The target is a lipocalin family protein from Hyunsoonleella.

Target sequence: MKKLFLIFSVLALTFSSCGEDDGGGGGDTSGGSDPLVGTWKLISGSINGSLVVLDACQKMETIIVSSNGTFTSESFDDNGSGGCDSDGVDNGRWENVGGGSYKITSEIGTPDEDEFTAPFAFSGNTFSVTVMDDGDTVVQVFQKQ

Starting minibinder sequence: MEIRVRKRKDRVIVEIDGVRIEGEIRPRPKYVEFELPSGRVVRRRVSFMPSRKFAYLIAALAQ

Folding the sequences together gives this model.
């Protein structure tokens, strides 16, 4: 039995006050005007408040969010010879479910297809997403390109 | 605390303050088998998240 991950709502205070500046509001349109649409690179991550050290290849990780409700995610790893190798591309879907939250479905068409819903916090040209799994908390921050 | 996580193909390497924990990623469903310094093998499912490298980190910490 998989536990429901609730990104529990205490932090929603900052989300609920901030819906309108980036074309968002109570009437968000999915697609072309959604603040999630764009190309994003991973810039930081933490677990339980401790920063994870990211190398140059890991900072190349890129999520491309398209207005048609899809996204791709590509990560990279140091190949040991001074370069970076792609770890493949994951395909997914996204949906703005309102209130600052998004439903994300990843690895579509594979046996590992899964989904979650979580609040995204947008600030300047970044977003952060907080994922809680079995008592651990991971925060990931991406920067718009 | 200095935390690093790396993945090469089906191997994952987690370093916490210089202590290295290595695991092997298994398919169907996706999980990681880590061999701890004690010789104990632990198995953790890989949950989804936007950057998967952090899911491997959670799996390694859940001893």

The structures described here, and every outcome drawn from them, are computed predictions rather than measurements.

## Variant 1: F48K

With the binder edit F48K, predicted binding improves over the starting design, the initial reference. The loop residue F48 lies against target I104, S106 and F116. K48 still touches F116, but also meets target D114, forms a salt bridge with E107 and hydrogen-bonds to the D112 backbone. A long, positive side chain appears to suit this acidic patch. This variant becomes the reference.

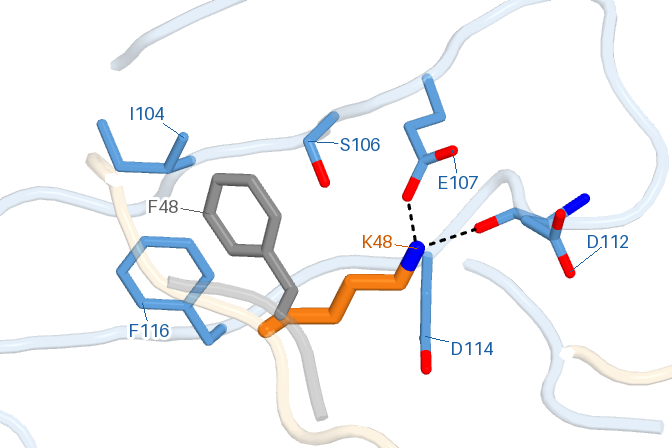
F48K near target E107, D112, D114 and F116, with the old side chain gray, the new one orange and target residues blue. Only one of the repeated predictions is pictured each time, with dashes for its possible hydrogen bonds; the discussion ignores those that don't recur across predictions.

## Variant 2: S47P

S47P sharply reduces predicted binding. Proline replaces the loop serine's hydrogen bond to target D133 with simple packing. Farther away, the binder's first strand rearranges: I3 and V5 lose their backbone hydrogen bonds to target V53 and Q58, while M1 pairs with V53. That rearrangement may matter more than the local change. The reference stays.

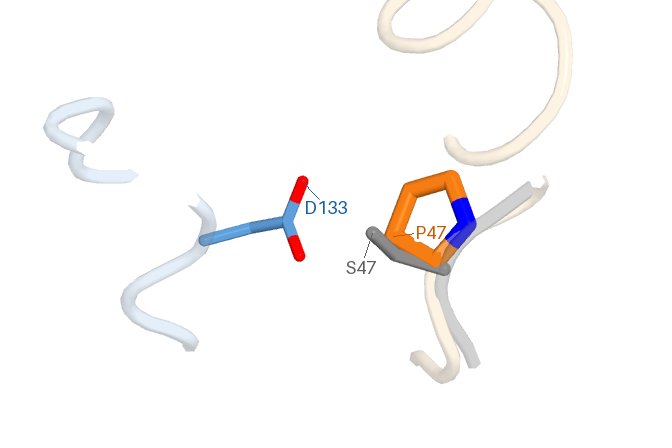
S47P beside target D133.

## Variant 3: R4D

Predicted binding falls steeply with R4D, and the edit is dropped. In the first strand, binder R4 rests against target V53. Aspartate gives up this contact and puts a negative charge near target D55, while binder I3 loses its backbone bond to V53. Charge repulsion plausibly unsettles the strand pairing.

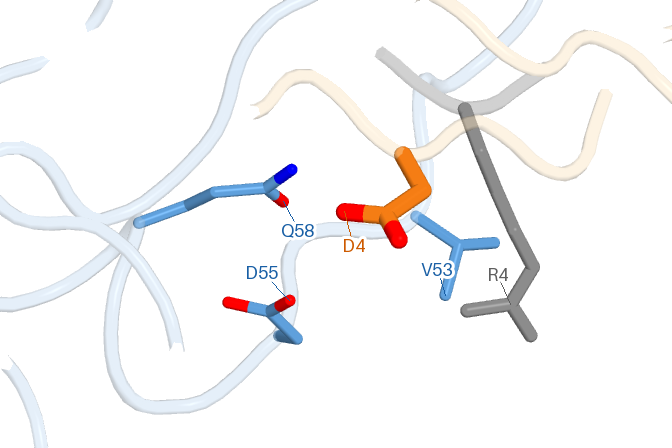
R4D with target V53, D55 and Q58.

## Variant 4: P50M+K53Y

P50M+K53Y improves predicted binding. Binder P50 touches target F116, V129 and F142. The longer, flexible M50 keeps these partners, extends to I63, I104 and F120, and makes a backbone hydrogen bond to Q140. In the binder helix, Y53 trades lysine's salt bridge with target E61 for hydrogen bonds to D77 and the F76 backbone. Fuller hydrophobic packing and the new polar bonds could each contribute. Both edits enter the reference.

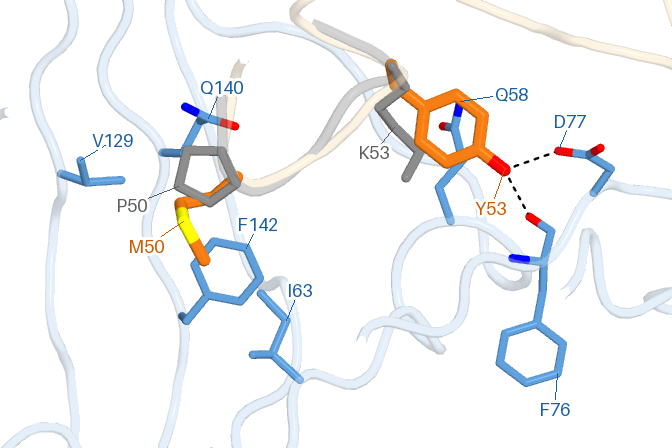
P50M+K53Y among target I63, F76, D77, V129 and F142.

## Variant 5: V46I+M49N

V46I+M49N leaves predicted binding essentially unchanged. Neither side chain at binder position 46 makes lasting contact with the target. N49 keeps methionine's contact with target V131, loses V138, and gains F116 and a hydrogen bond to the M132 backbone. Binder R45 also forms a salt bridge with target D133. Gains and losses may balance, and neither edit is kept.

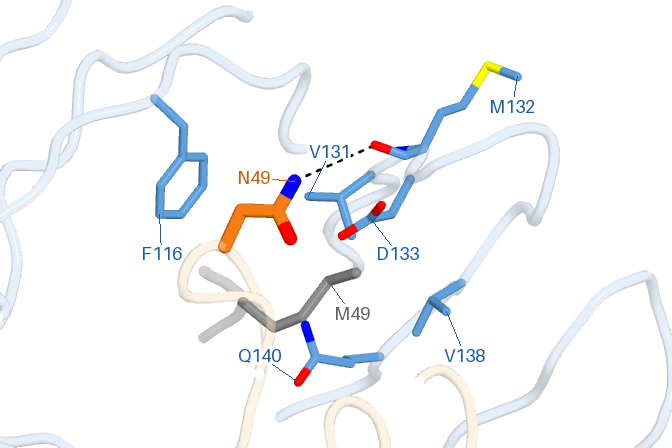
M49N near target F116, V131, M132 and V138.

## Variant 6: S47N

Predicted binding is about the same with S47N. Asparagine only grazes target D133, to which serine donates a hydrogen bond, so that bond seems dispensable. The reference keeps serine.

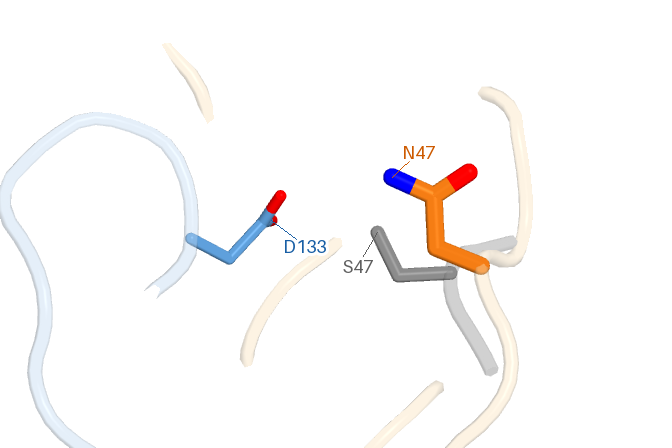
S47N next to target D133.

## Variant 7: V46I+S47P

Together, V46I+S47P improve predicted binding and are carried forward. Binder I46 stays clear of the target, and P47 again exchanges the D133 hydrogen bond for packing. Binder R45 gains a salt bridge to target D133, and M49 reaches Q140.

The proline that fares badly in variant 2 now comes without any loss of first-strand pairing. Its neighbor at 46 differs, but so do positions 50 and 53, leaving the cause of the reversal open. An edit's effect can depend on the surrounding sequence.

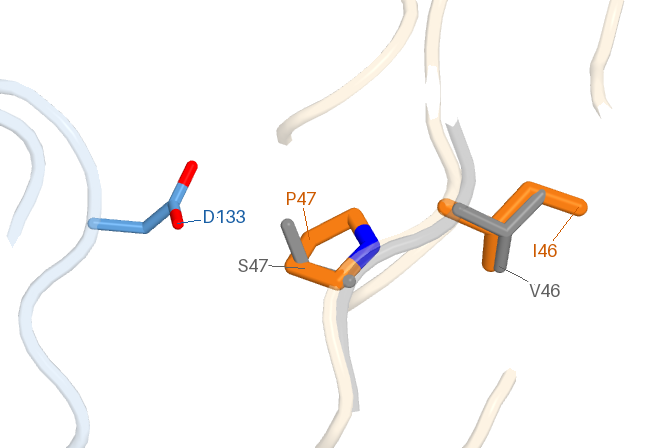
V46I+S47P with target D133.

## Variant 8: I3L+R52N

I3L+R52N gives a further improvement in predicted binding. Binder L3 preserves isoleucine's contact with target V52 and its backbone bond to V53, and adds target I47. N52 gives up arginine's contact with target S75 and its salt bridge to D87. Elsewhere, binder Y53 meets S75, R8 meets N79 and L57 meets V52. Better nonpolar packing may outweigh the lost salt bridge, although the edits are not tested separately. This is the new reference.

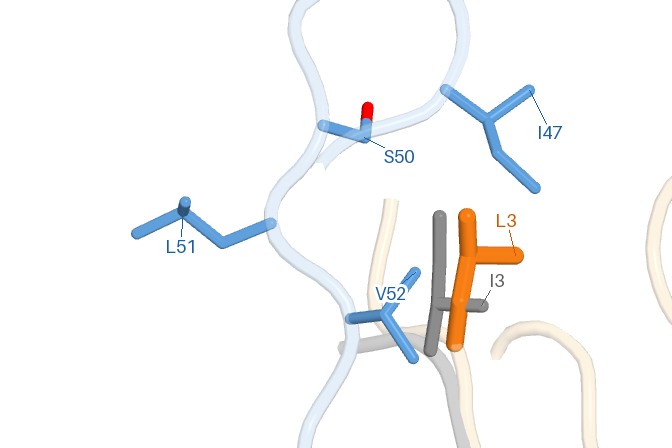
I3L beside target I47, S50, L51 and V52.

## Variant 9: R45Y+Y53L

Predicted binding is reduced by R45Y+Y53L. Binder Y45 loses the salt bridge to target D133 and lies against the target's N-terminal M1 and K3. L53 retains target Q58 but loses S75 and cannot make tyrosine's hydrogen bonds to F76 and D77. Either loss could be responsible, and the reference stands.

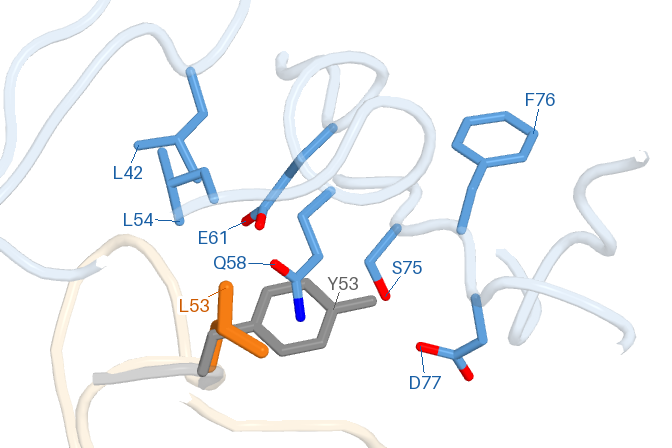
Y53L with target Q58, S75, F76 and D77.

## Variant 10: M49Y+Y53F

M49Y+Y53F also lowers predicted binding and is set aside. Binder Y49 keeps target V131 and V138, loses Q140 and hydrogen-bonds to D133. F53 preserves the ring's contacts with target Q58 and S75 but has no hydroxyl for F76 and D77. This points to a role for the hydroxyl, though the edit at 49 may share the cost.

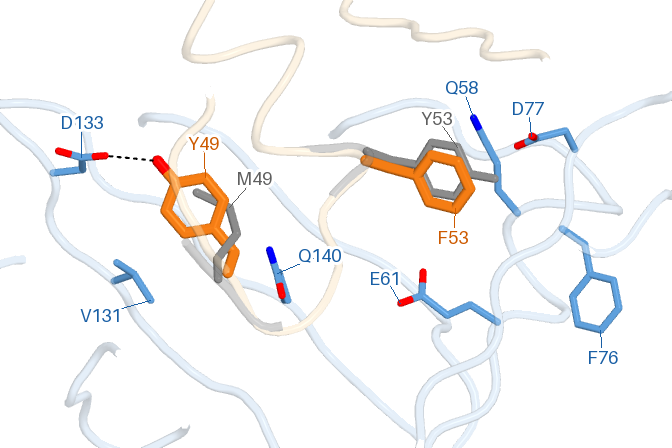
M49Y+Y53F near target F76, D77, V131 and D133.

## Variant 11: R6E+S51L

R6E+S51L causes a large reduction in predicted binding. Binder R6 only brushes target Q58, and E6 has no stable contact. S51 hydrogen-bonds to target E61 and, through its backbone, to Q140; L51 loses both interactions. Replacing a small polar residue with a bulky nonpolar one is the likelier cause, though the added negative charge may contribute. Neither edit is retained.

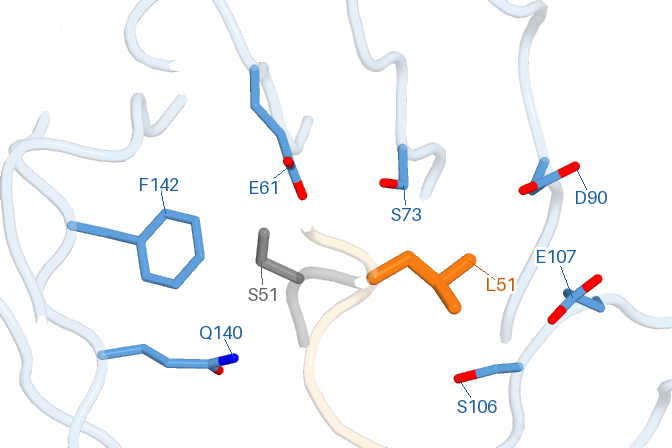
S51L near target E61, Q140 and F142.

## Variant 12: R28F+L57I

With R28F+L57I, predicted binding holds level. Binder position 28 stays off the target with either side chain, and I57 in the helix touches target I47 and V52 just as leucine does. This nonpolar patch seems to accept either shape. The reference remains.

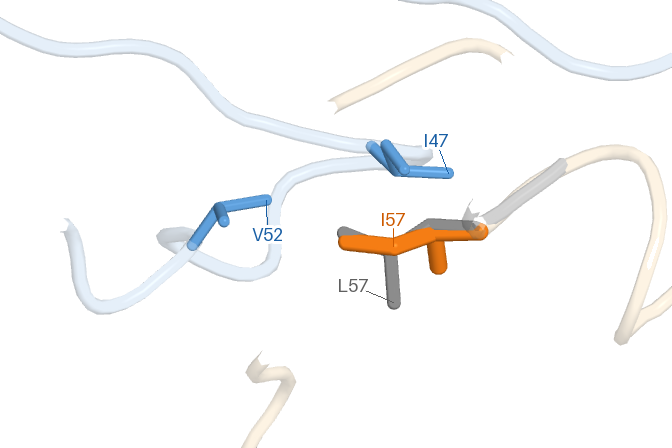
L57I against target I47 and V52.

## Variant 13: V5T+I58Y

V5T+I58Y reduces predicted binding. Binder T5 keeps valine's backbone bond to target Q58. Y58 keeps isoleucine's contacts with target I47, D136 and V138 and adds hydrogen bonds to D133 and D136. However, binder P47 loses target D133, Y53 loses its bond to D77, and F54 loses target L54. The new bonds may come at the expense of the neighboring fit, and both edits are discarded.

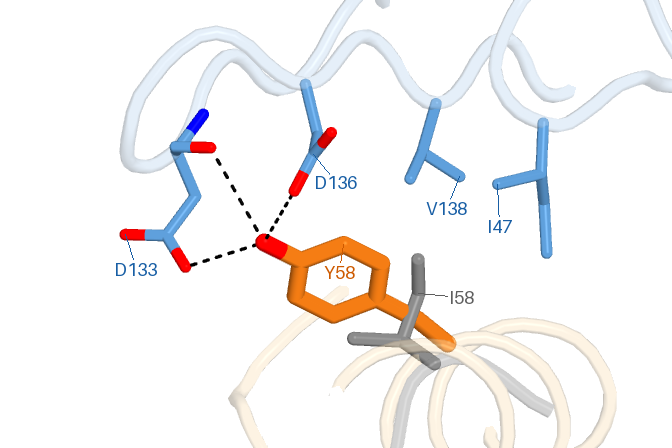
I58Y among target I47, D133, D136 and V138.

## Variant 14: K30G+F54L

Predicted binding drops sharply with K30G+F54L. Glycine removes binder K30's salt bridge to target E107, and the backbone bond to D112 goes too. Binder F54 spans target L42, G45, V52, L54, V138 and Q140, whereas the smaller leucine retains only V138. The whole binder shifts on the target, probably because a charged anchor and a hydrophobic one are weakened together. The reference is kept.

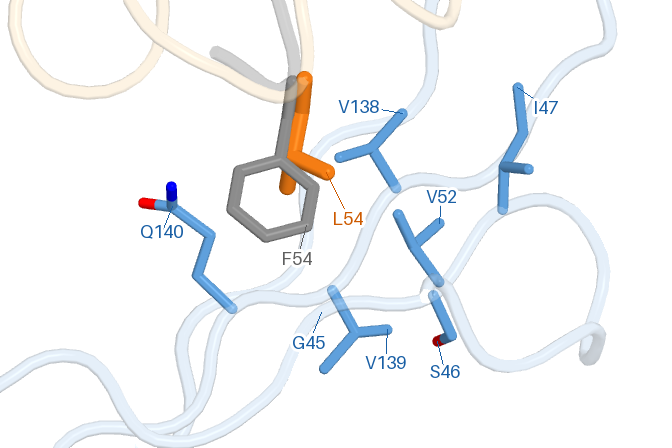
F54L with target G45, V52, V138 and Q140.

## Variant 15: I58R

I58R makes no appreciable difference to predicted binding. Arginine in the binder helix loses isoleucine's contact with target I47, keeps V138, and forms salt bridges with D133 and D136. The cost of stripping water from charged groups may offset those bridges. The edit is not adopted.

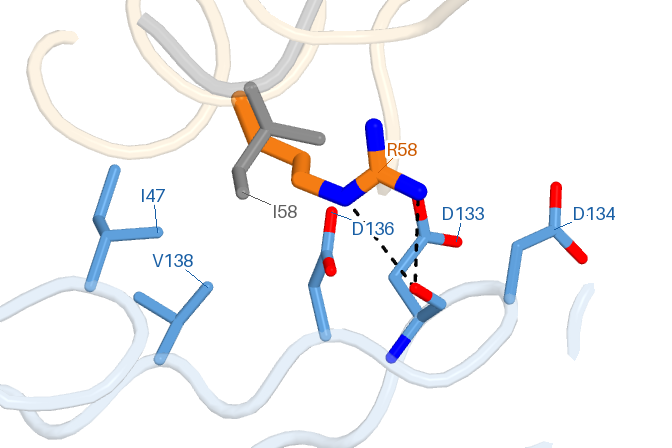
I58R near target D133, D136 and V138.

## Variant 16: R8D+L57I

Predicted binding is unchanged by R8D+L57I, so the reference stays. Binder D8 loses arginine's contact with target N79, while I57 again keeps target I47 and V52. The N79 contact appears peripheral, and this charge reversal is tolerated where the one at position 4 is not.

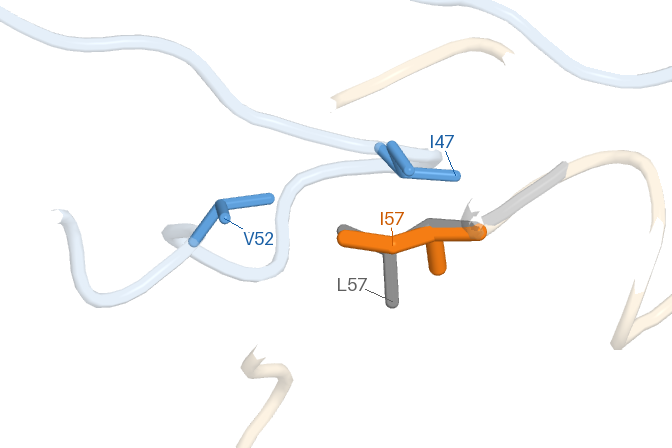
L57I alongside target I47 and V52.

## Variant 17: K48M+M49K

K48M+M49K greatly reduces predicted binding. Binder M48 loses lysine's salt bridge to target E107 and its hydrogen bond to D112. K49 lies against nonpolar target F116 and V131, giving up V138 and Q140, and binder M50 slips away from target I63 and I104. The swap seems to mismatch both sites, taking charge from an acidic patch and placing it on a hydrophobic one. It is not kept.

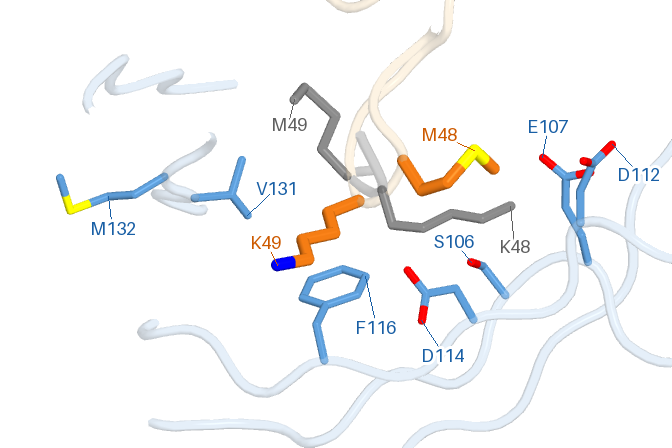
K48M+M49K with target E107, D112, F116 and V131.

## Variant 18: P47K+Y53K

For P47K+Y53K, predicted binding is reduced. Binder K47 touches target D133 as proline does, without forming a salt bridge, and R45 loses its own bridge there. K53 regains the bridge to target E61 but loses S75, F76 and D77. Every variant replacing Y53 fares worse, which suggests that tyrosine matters, although each carries a second edit. The reference stands.

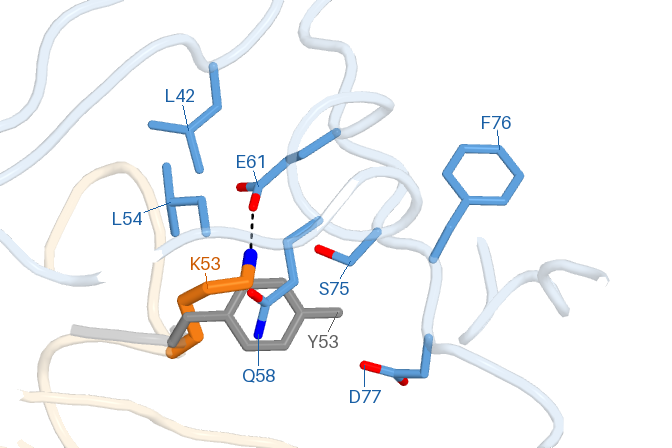
Y53K near target E61, S75, F76 and D77.

## Variant 19: R45H+I58V

R45H+I58V leaves predicted binding much as it is, and neither edit is kept. Binder H45 loses the salt bridge to target D133, and the shorter V58 keeps target I47 but no longer reaches D136 or V138. These contacts appear expendable, which makes Y53L the more likely liability in variant 9.

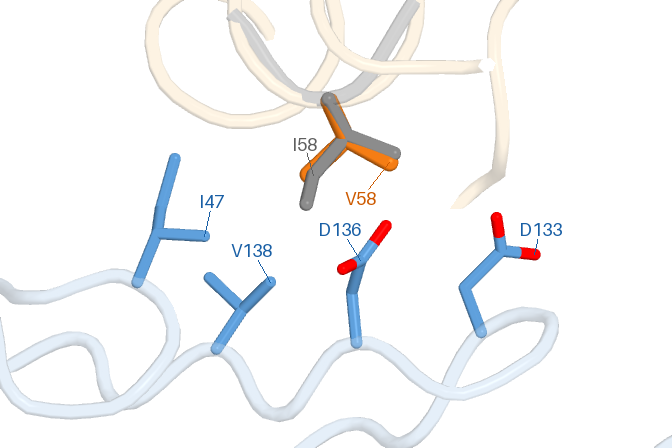
R45H+I58V, showing position 58 with target I47, D136 and V138.

## The resulting design

Variant 8 is the best design overall, carrying I3L, V46I, S47P, F48K, P50M, R52N and K53Y. Its predicted binding is greatly improved over the start, and its interface is modelled with confidence.

Final sequence: MELRVRKRKDRVIVEIDGVRIEGEIRPRPKYVEFELPSGRVVRRRIPKMMSNYFAYLIAALAQ

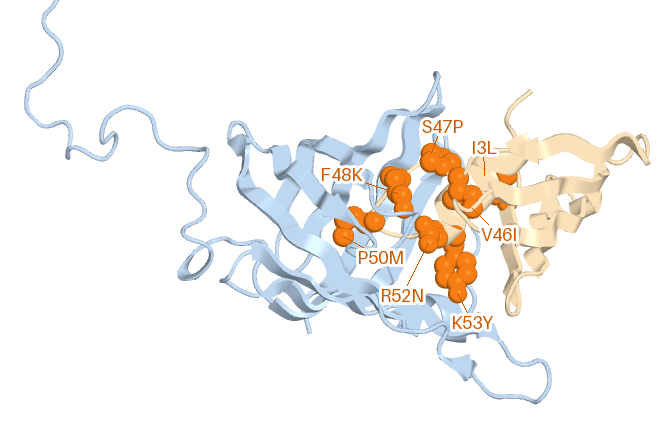
The final complex, with the target pale blue, the binder pale orange and side chains that differ from the start as orange spheres.

## What the target favors

The predictions favor hydrophobic anchors bordered by well-placed polar groups. Binder M50 fills the site around target I63, I104, F116 and F142, and the F54 ring covers target L42, V52 and V138. Aliphatic residues at binder positions 3 and 57 meet target I47 and V52, while the first strand's backbone bonds to V53 and Q58. Lysines at binder positions 30 and 48 complement the acidic region around target E107. A small polar residue at 51 serves target E61, and tyrosine at 53 supplies hydrogen bonds to F76 and D77. Several of these preferences are inferred from paired edits.

Binder positions 8, 28, 45 and 58 tolerate some substitutions, and extra salt bridges from 58 bring no predicted gain. The models argue against an acid at 4, a bulky nonpolar residue at 51, losing the hydroxyl at 53, shrinking F54 while removing K30, and moving the positive charge from 48 to 49.